We start with a nanobody that sits against 7,8-dihydroneopterin aldolase from Prevotellaceae, using both its CDR loops and its framework to cover a short helical stretch and the residues nearby.

Here is the target: MHIHPTEIRLSDLRFRAYHGVLPQERVVGNDYCVNLSLTLSAVADATYTDQLEGTVNYAEAYQIVQAEMAAPSALLEHVAQRILTRLFNRFDLVEKAAVEVIKINPPFSADGAKAAVCLTATR

And here is the starting binder: QVQLQESGGGLVQAGGSLRLSCAASGRTFSIANVGWFRQAPGKEREFVAAIDWRDGSTYDADSVKGRFAISRDNAKNTVYLQMNSLKPEDTAVYYCAAHAIYRDDGGVESRSYWGQGTQVTVSS

The two are predicted to dock like this:
Amino acid sequence: MHIHPTEIRLSDLRFRAYHGVLPQERVVGNDYCVNLSLTLSAVADATYTDQLEGTVNYAEAYQIVQAEMAAPSALLEHVAQRILTRLFNRFDLVEKAAVEVIKINPPFSADGAKAAVCLTATR
Amino acid sequence: QVQLQESGGGLVQAGGSLRLSCAASGRTFSIANVGWFRQAPGKEREFVAAIDWRDGSTYDADSVKGRFAISRDNAKNTVYLQMNSLKPEDTAVYYCAAHAIYRDDGGVESRSYWGQGTQVTVSS
Repeated sequence: MHIHPTEIRLSDLRFRAYHGVLPQERVVGNDYCVNLSLTLSAVADATYTDQLEGTVNYAEAYQIVQAEMAAPSALLEHVAQRILTRLFNRFDLVEKAAVEVIKINPPFSADGAKAAVCLTATR
Repeated sequence: QVQLQESGGGLVQAGGSLRLSCAASGRTFSIANVGWFRQAPGKEREFVAAIDWRDGSTYDADSVKGRFAISRDNAKNTVYLQMNSLKPEDTAVYYCAAHAIYRDDGGVESRSYWGQGTQVTVSS
């Protein structure tokens, strides 16, 4: 049996954040959903050792996303770029990463329209 | 937790002026943006003006541009809305809202806070 390079996913991360070009967005905020996929350069050692240091720490990856979502930006592309940059800088094992930042309409909106930016990067 | 208190509303004749105040109190880490919104009877709440707390940039809705001016006093954690050349269509409940950021050992968290509103009535 041959296990291929590990993919780690953090899905449906929910945030209230204040990104946007409209001034009202920066005062009242919007709901966001963030999806993250990390592909490692090889199978994580934790697959064989059951040791946390042999993989990407999911809590630290979440903390990076949380911190960048808490810093308002005009453009979601800029937020996504900041997240990717920190993930590559923190985790040497990451070969490829994809981040999707989804802006969800205001809570009282009936249509549930979404706007999303997805950035994918390789080391 | 942040508490917002509006004041300065009332009855004024068309063409007159009022200045609204929004004072922020409570335990806050920092204020990032403050804005004014209004709601007339039977209408949806609408944006009036906002100020970016860091650089002081101001933004006005088209319907009030040139007539209303938002300003701040950082020392008092207070935002003002100067309303000039008032028209009957400016009659509404005016609400202050703020985006506040607080930091603790676990990270950074953001919330929006709203005041209870102040009535402005412009008579012809």

Nothing has been tested at the bench, so every structure and every effect on binding is a computed prediction. Numbering runs sequentially along each chain and follows no antibody scheme.

The binder's Phe37, Phe47, Tyr59 and Trp114 form an aromatic surface against target Pro23, Gln24, Val27 and Val28. In CDR1, Asn33 rests on target Arg26 and Val27. From CDR3, His99, Ser110 and Ser112 gather around target Tyr18, while Val108 reaches target Ala70.

Bottom line on our first variant, R111F/S112T: improved predicted binding. Binder position 111 only grazes target Tyr18, whether it is arginine or phenylalanine. Thr112 keeps serine's hydrogen bonds to target Tyr18 and the Val28 backbone, gives up the one to the Val27 backbone, and now packs against Val28. Threonine's extra methyl plausibly suits that hydrophobic spot, but the replacements arrive together, so neither gets sole credit. This becomes the current lead.

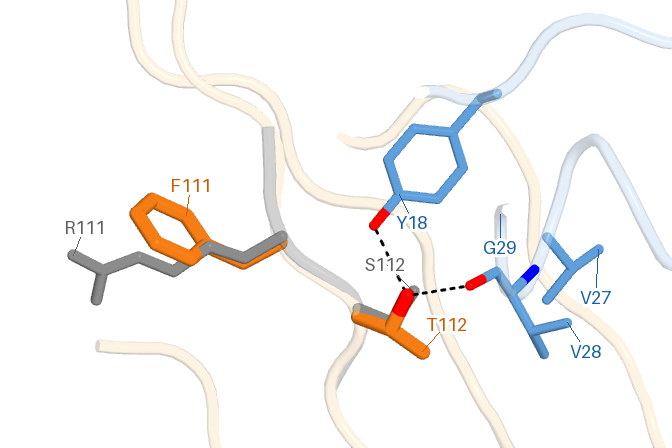
R111F/S112T beside target Tyr18, Val27, Val28 and Gly29, with old side chains gray, new ones orange and target residues blue. Only one of the repeated predictions is pictured each time, with dashes for its possible hydrogen bonds; the text counts only contacts that most of the models share.

So here's the deal with the F111P/T112S variant: it is predicted to bind far worse. No reliable pose emerges, so we have no new contacts to inspect. Serine already served at binder position 112, which casts suspicion on the proline. It may bend the backbone that bonds to target Tyr18. We keep the current lead.

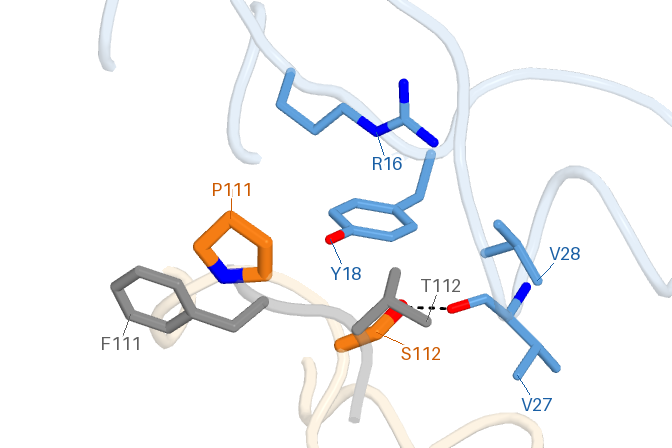
F111P/T112S with target Arg16, Tyr18, Val27 and Val28.

If you make N33I in this binder, predicted binding stays about where it was. Isoleucine lies against target Arg26 and Val27, just as asparagine does. Nearby, binder Asp52 gains a salt bridge and Tyr59 a hydrogen bond, both to that arginine. Those extra contacts bring no clear benefit, and the variant is set aside.

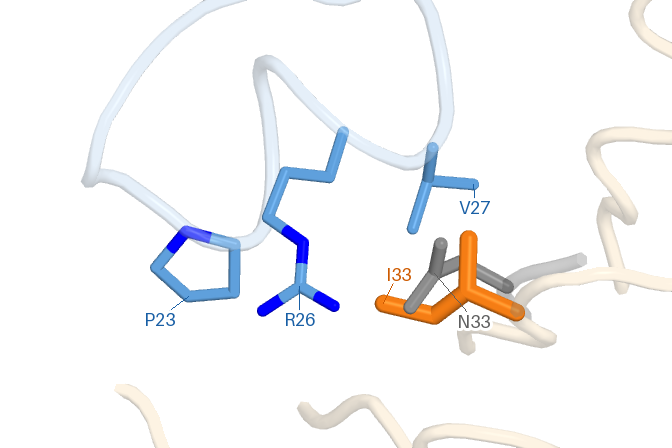
N33I with target Pro23, Arg26 and Val27.

The binder is next modified through S110N, and its computed affinity rises. Like serine, asparagine leans on target Tyr18, but it also hydrogen-bonds to the backbone of target Ala70. The longer amide side chain apparently spans a gap that the hydroxyl cannot. We carry it forward.

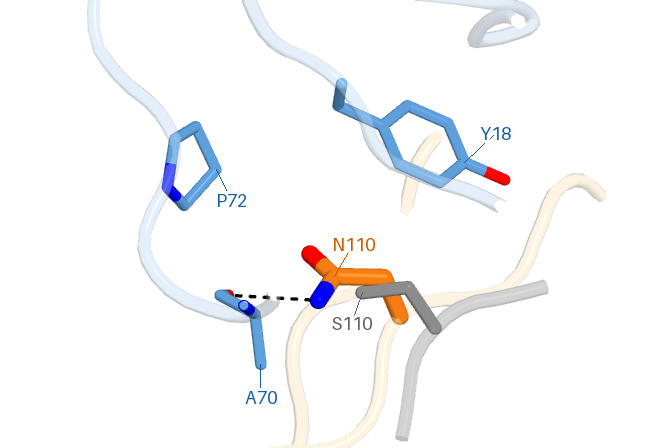
S110N with target Tyr18, Ala70 and Pro72.

If I101V/V108I is engineered into this binder, the target is expected to find it a largely unchanged partner. Shortening binder residue 101 loses its contact with target Pro72, while lengthening residue 108 extends its reach from target Ala70 to Ala71. Binder Asn33 also slips off target Arg26. Gains and losses may cancel, and the current lead stays.

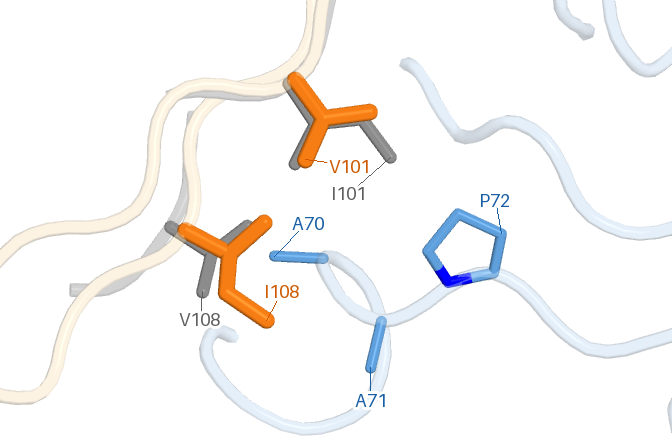
I101V/V108I with target Ala70, Ala71 and Pro72.

Now variant G35L/V108I: predicted binding is sharply diminished, with no dependable pose. In the current lead, binder Gly35 just brushes target Val27, and Val108 rests on target Ala70. Since Ile108 was tolerated a moment ago, the likelier trouble is a leucine where there may be room only for glycine. Neither is kept.

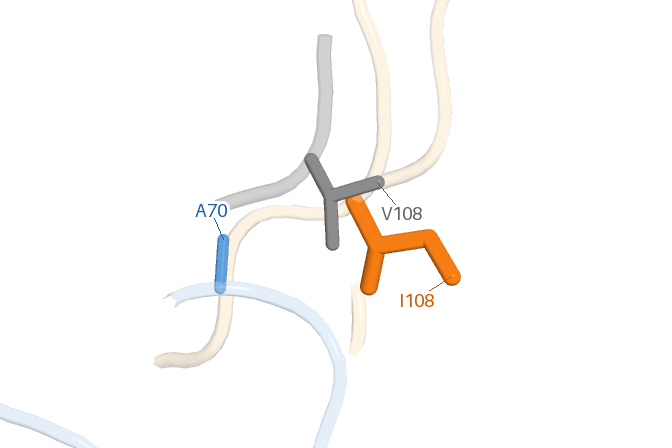
V108I near target Ala70, with the variant laid onto the earlier design's pose.

Bottom line on N33I/R54S: better modelled binding, and a new current lead. Binder Asn33 by now touches only target Arg26, whereas isoleucine covers Val27 too, and the salt bridge from binder Asp52 to Arg26 appears again. Binder position 54 has no stable contact before or after. Removing its positive charge might make the target's arginine more welcome, but N33I alone was neutral in an earlier background and R54S is not isolated, so we cannot divide the credit.

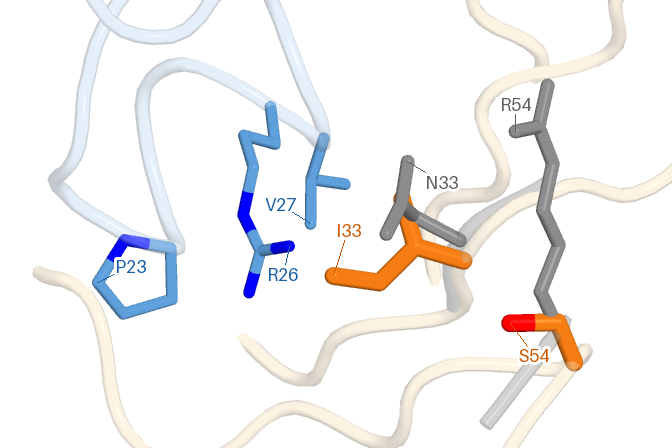
N33I/R54S with target Pro23, Arg26 and Val27.

Here's the deal with A98V: it is predicted to bind about the same. The binder's alanine hardly reaches target Val27, and valine makes no lasting contact at all. Binder Val108 also lets go of target Ala70, which suggests that this contact is dispensable. Alanine stays.

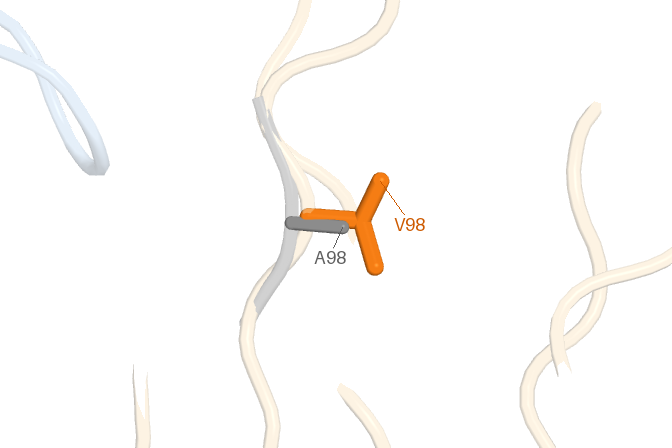
A98V, with no target residue close enough to be drawn.

If you make A97T next door, predicted binding goes down a long way. Threonine presses on target Val27, which alanine only skims, but binder Ile33 loses its packing on target Arg26 and Tyr59 loses its hydrogen bond there. The branched side chain may nudge the helix out of position, buying a local contact at a high price. We leave it behind.

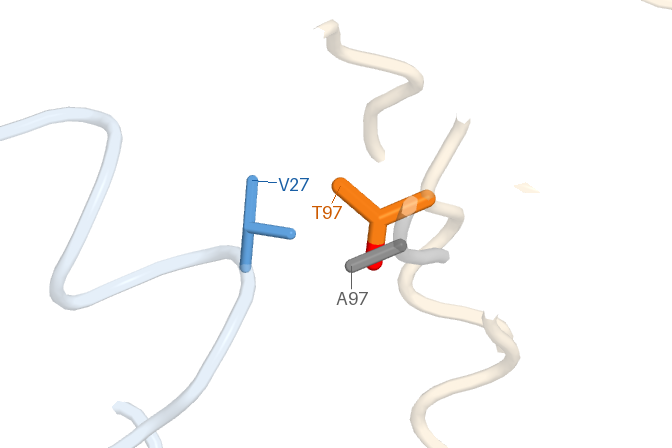
A97T with target Val27.

The binder is then modified through N110S, and its modelled affinity falls. Serine still touches target Tyr18, but the hydrogen bond to the target's Ala70 backbone is gone. This reversal supports our earlier reading, and the binder keeps Asn110.

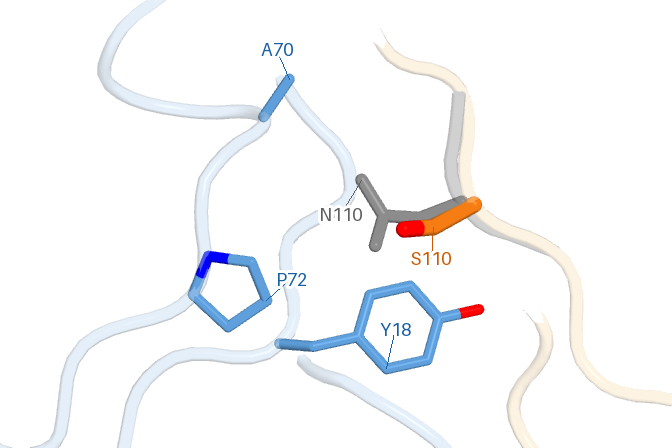
N110S with target Tyr18, Ala70 and Pro72.

Engineer in Y59F/T112N, and the target is predicted to find much the same partner. Phenylalanine keeps the ring against target Pro23 but cannot hydrogen-bond to Arg26. In the current lead, binder Thr112 bonds to target Tyr18 and, at this stage, the Val27 backbone. Asparagine retains the Val27 bond, merely rests against Tyr18 and loses the packing on Val28. Binder Val108 picks up target Ala71, though the contacts don't fully explain why these losses cost so little. The current lead stands.

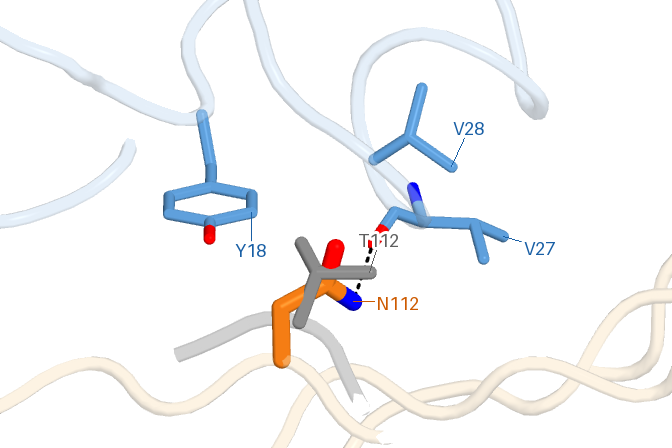
T112N with target Tyr18, Val27 and Val28.

Variant H99N/I101N: computed binding is greatly diminished, and the binder cannot be placed with confidence. Its His99 normally lies against target Tyr18 and Val27 and bonds to the Arg26 backbone, while its Ile101 only grazes target Pro72. Losing the histidine ring seems the likelier cause, although this pair cannot prove it. Both replacements are dropped.

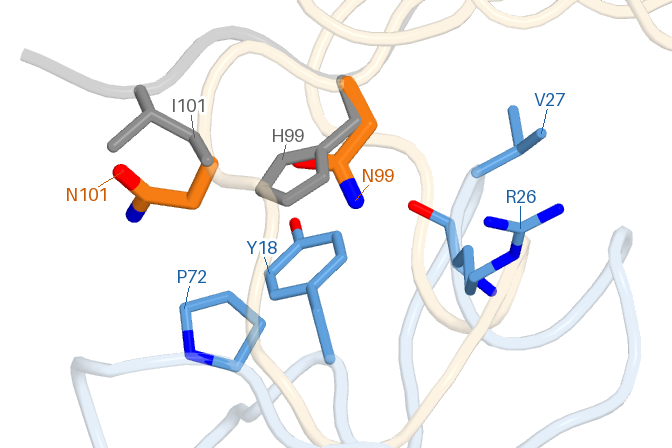
H99N/I101N laid onto the earlier design's pose, with target Tyr18, Arg26, Val27 and Pro72.

Bottom line on D104S/N110P: far poorer predicted binding, again without a trustworthy pose. Binder Asp104 has no regular partner on the target, but Asn110 links target Tyr18 and Ala70. Proline cannot supply that hydrogen bond and may also distort CDR3, so it is the main suspect. We stay with the current lead.

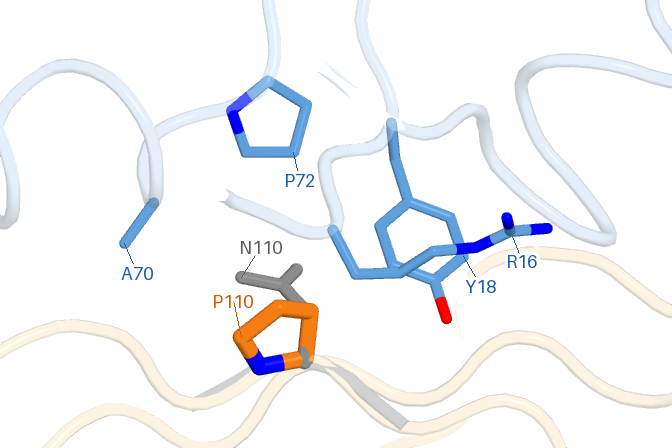
N110P, with the variant laid onto the earlier design's pose, beside target Arg16, Tyr18, Ala70 and Pro72.

So here's the deal with Y59I: it is expected to bind far worse. Isoleucine still touches target Pro23, but the hydrogen bond to target Arg26 disappears, along with the salt bridge from binder Asp52. Remember that phenylalanine, which also lacks the hydroxyl, was tolerated alongside T112N. The aromatic ring therefore seems to be what matters, perhaps by helping to position the target's arginine. Tyrosine stays.

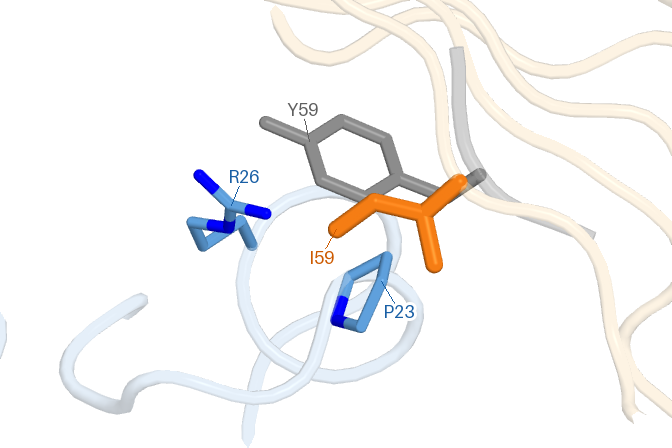
Y59I with target Pro23 and Arg26.

If you make V34L/G35R, predicted binding drops steeply, and no convincing pose remains. Both original binder residues only brush target Val27. Arginine would bring bulk and charge next to that hydrophobic side chain, and the earlier Leu35 variant also suggests that space is tight. Still, Gly35 was not replaced alone in either case. This pair is discarded.

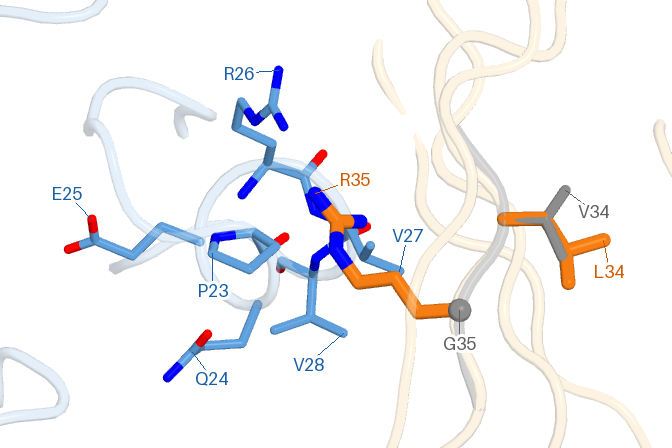
V34L/G35R laid onto the earlier design's pose, with target Pro23, Gln24, Glu25, Arg26, Val27 and Val28.

When the binder is modified through D52A/I101V, its computed affinity falls a long way. Alanine cannot form the salt bridge to target Arg26, and binder Tyr59 loses its hydrogen bond to the same residue. Val101 gives up only a faint touch on target Pro72 and was tolerated in an earlier pair, so the missing carboxylate is the probable cause. The current lead is retained.

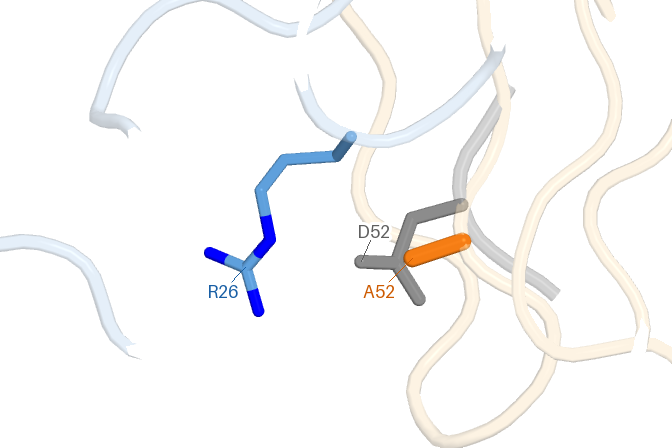
D52A with target Arg26.

That leaves N33I/R54S/S110N/R111F/S112T as the best design overall. It is predicted to bind far better than the starting binder, with moderate confidence in the modelled interface.

Here is its sequence: QVQLQESGGGLVQAGGSLRLSCAASGRTFSIAIVGWFRQAPGKEREFVAAIDWSDGSTYDADSVKGRFAISRDNAKNTVYLQMNSLKPEDTAVYYCAAHAIYRDDGGVENFTYWGQGTQVTVSS

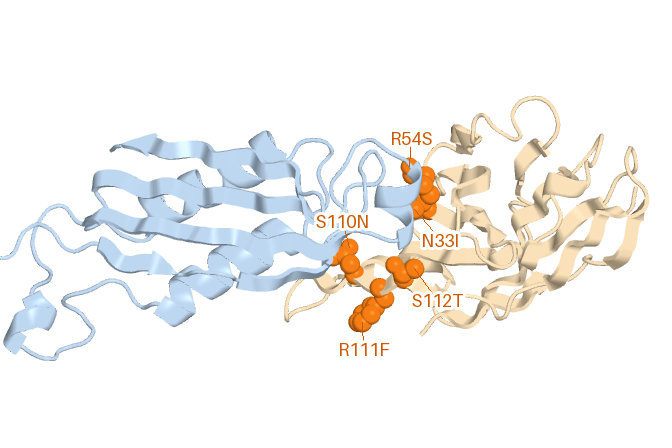
The whole final complex, with the target pale blue, the binder pale orange and side chains that differ from the start as orange spheres.

So what does this target want from a binder? The predictions favor surrounding its Arg26 with an acidic side chain at binder position 52, an aromatic ring at 59 and histidine at 99, with isoleucine at 33 favored in combination with serine at 54. Binder Phe37, Phe47 and Trp114 cover the target helix from Pro23 to Val28, although none of them was varied. Around target Tyr18, the predictions favor a compact hydrogen-bonding residue at binder position 112, best seen as threonine paired with Phe111, and an asparagine at 110 that reaches the target's Ala70 backbone.

They also favor keeping binder positions 35 and 97 small, and avoiding proline at 110 and 111, while modest hydrophobic replacements at 98, 101 and 108 appear to matter little. Above all, they argue against disturbing the network around target Arg26, even to gain a contact elsewhere.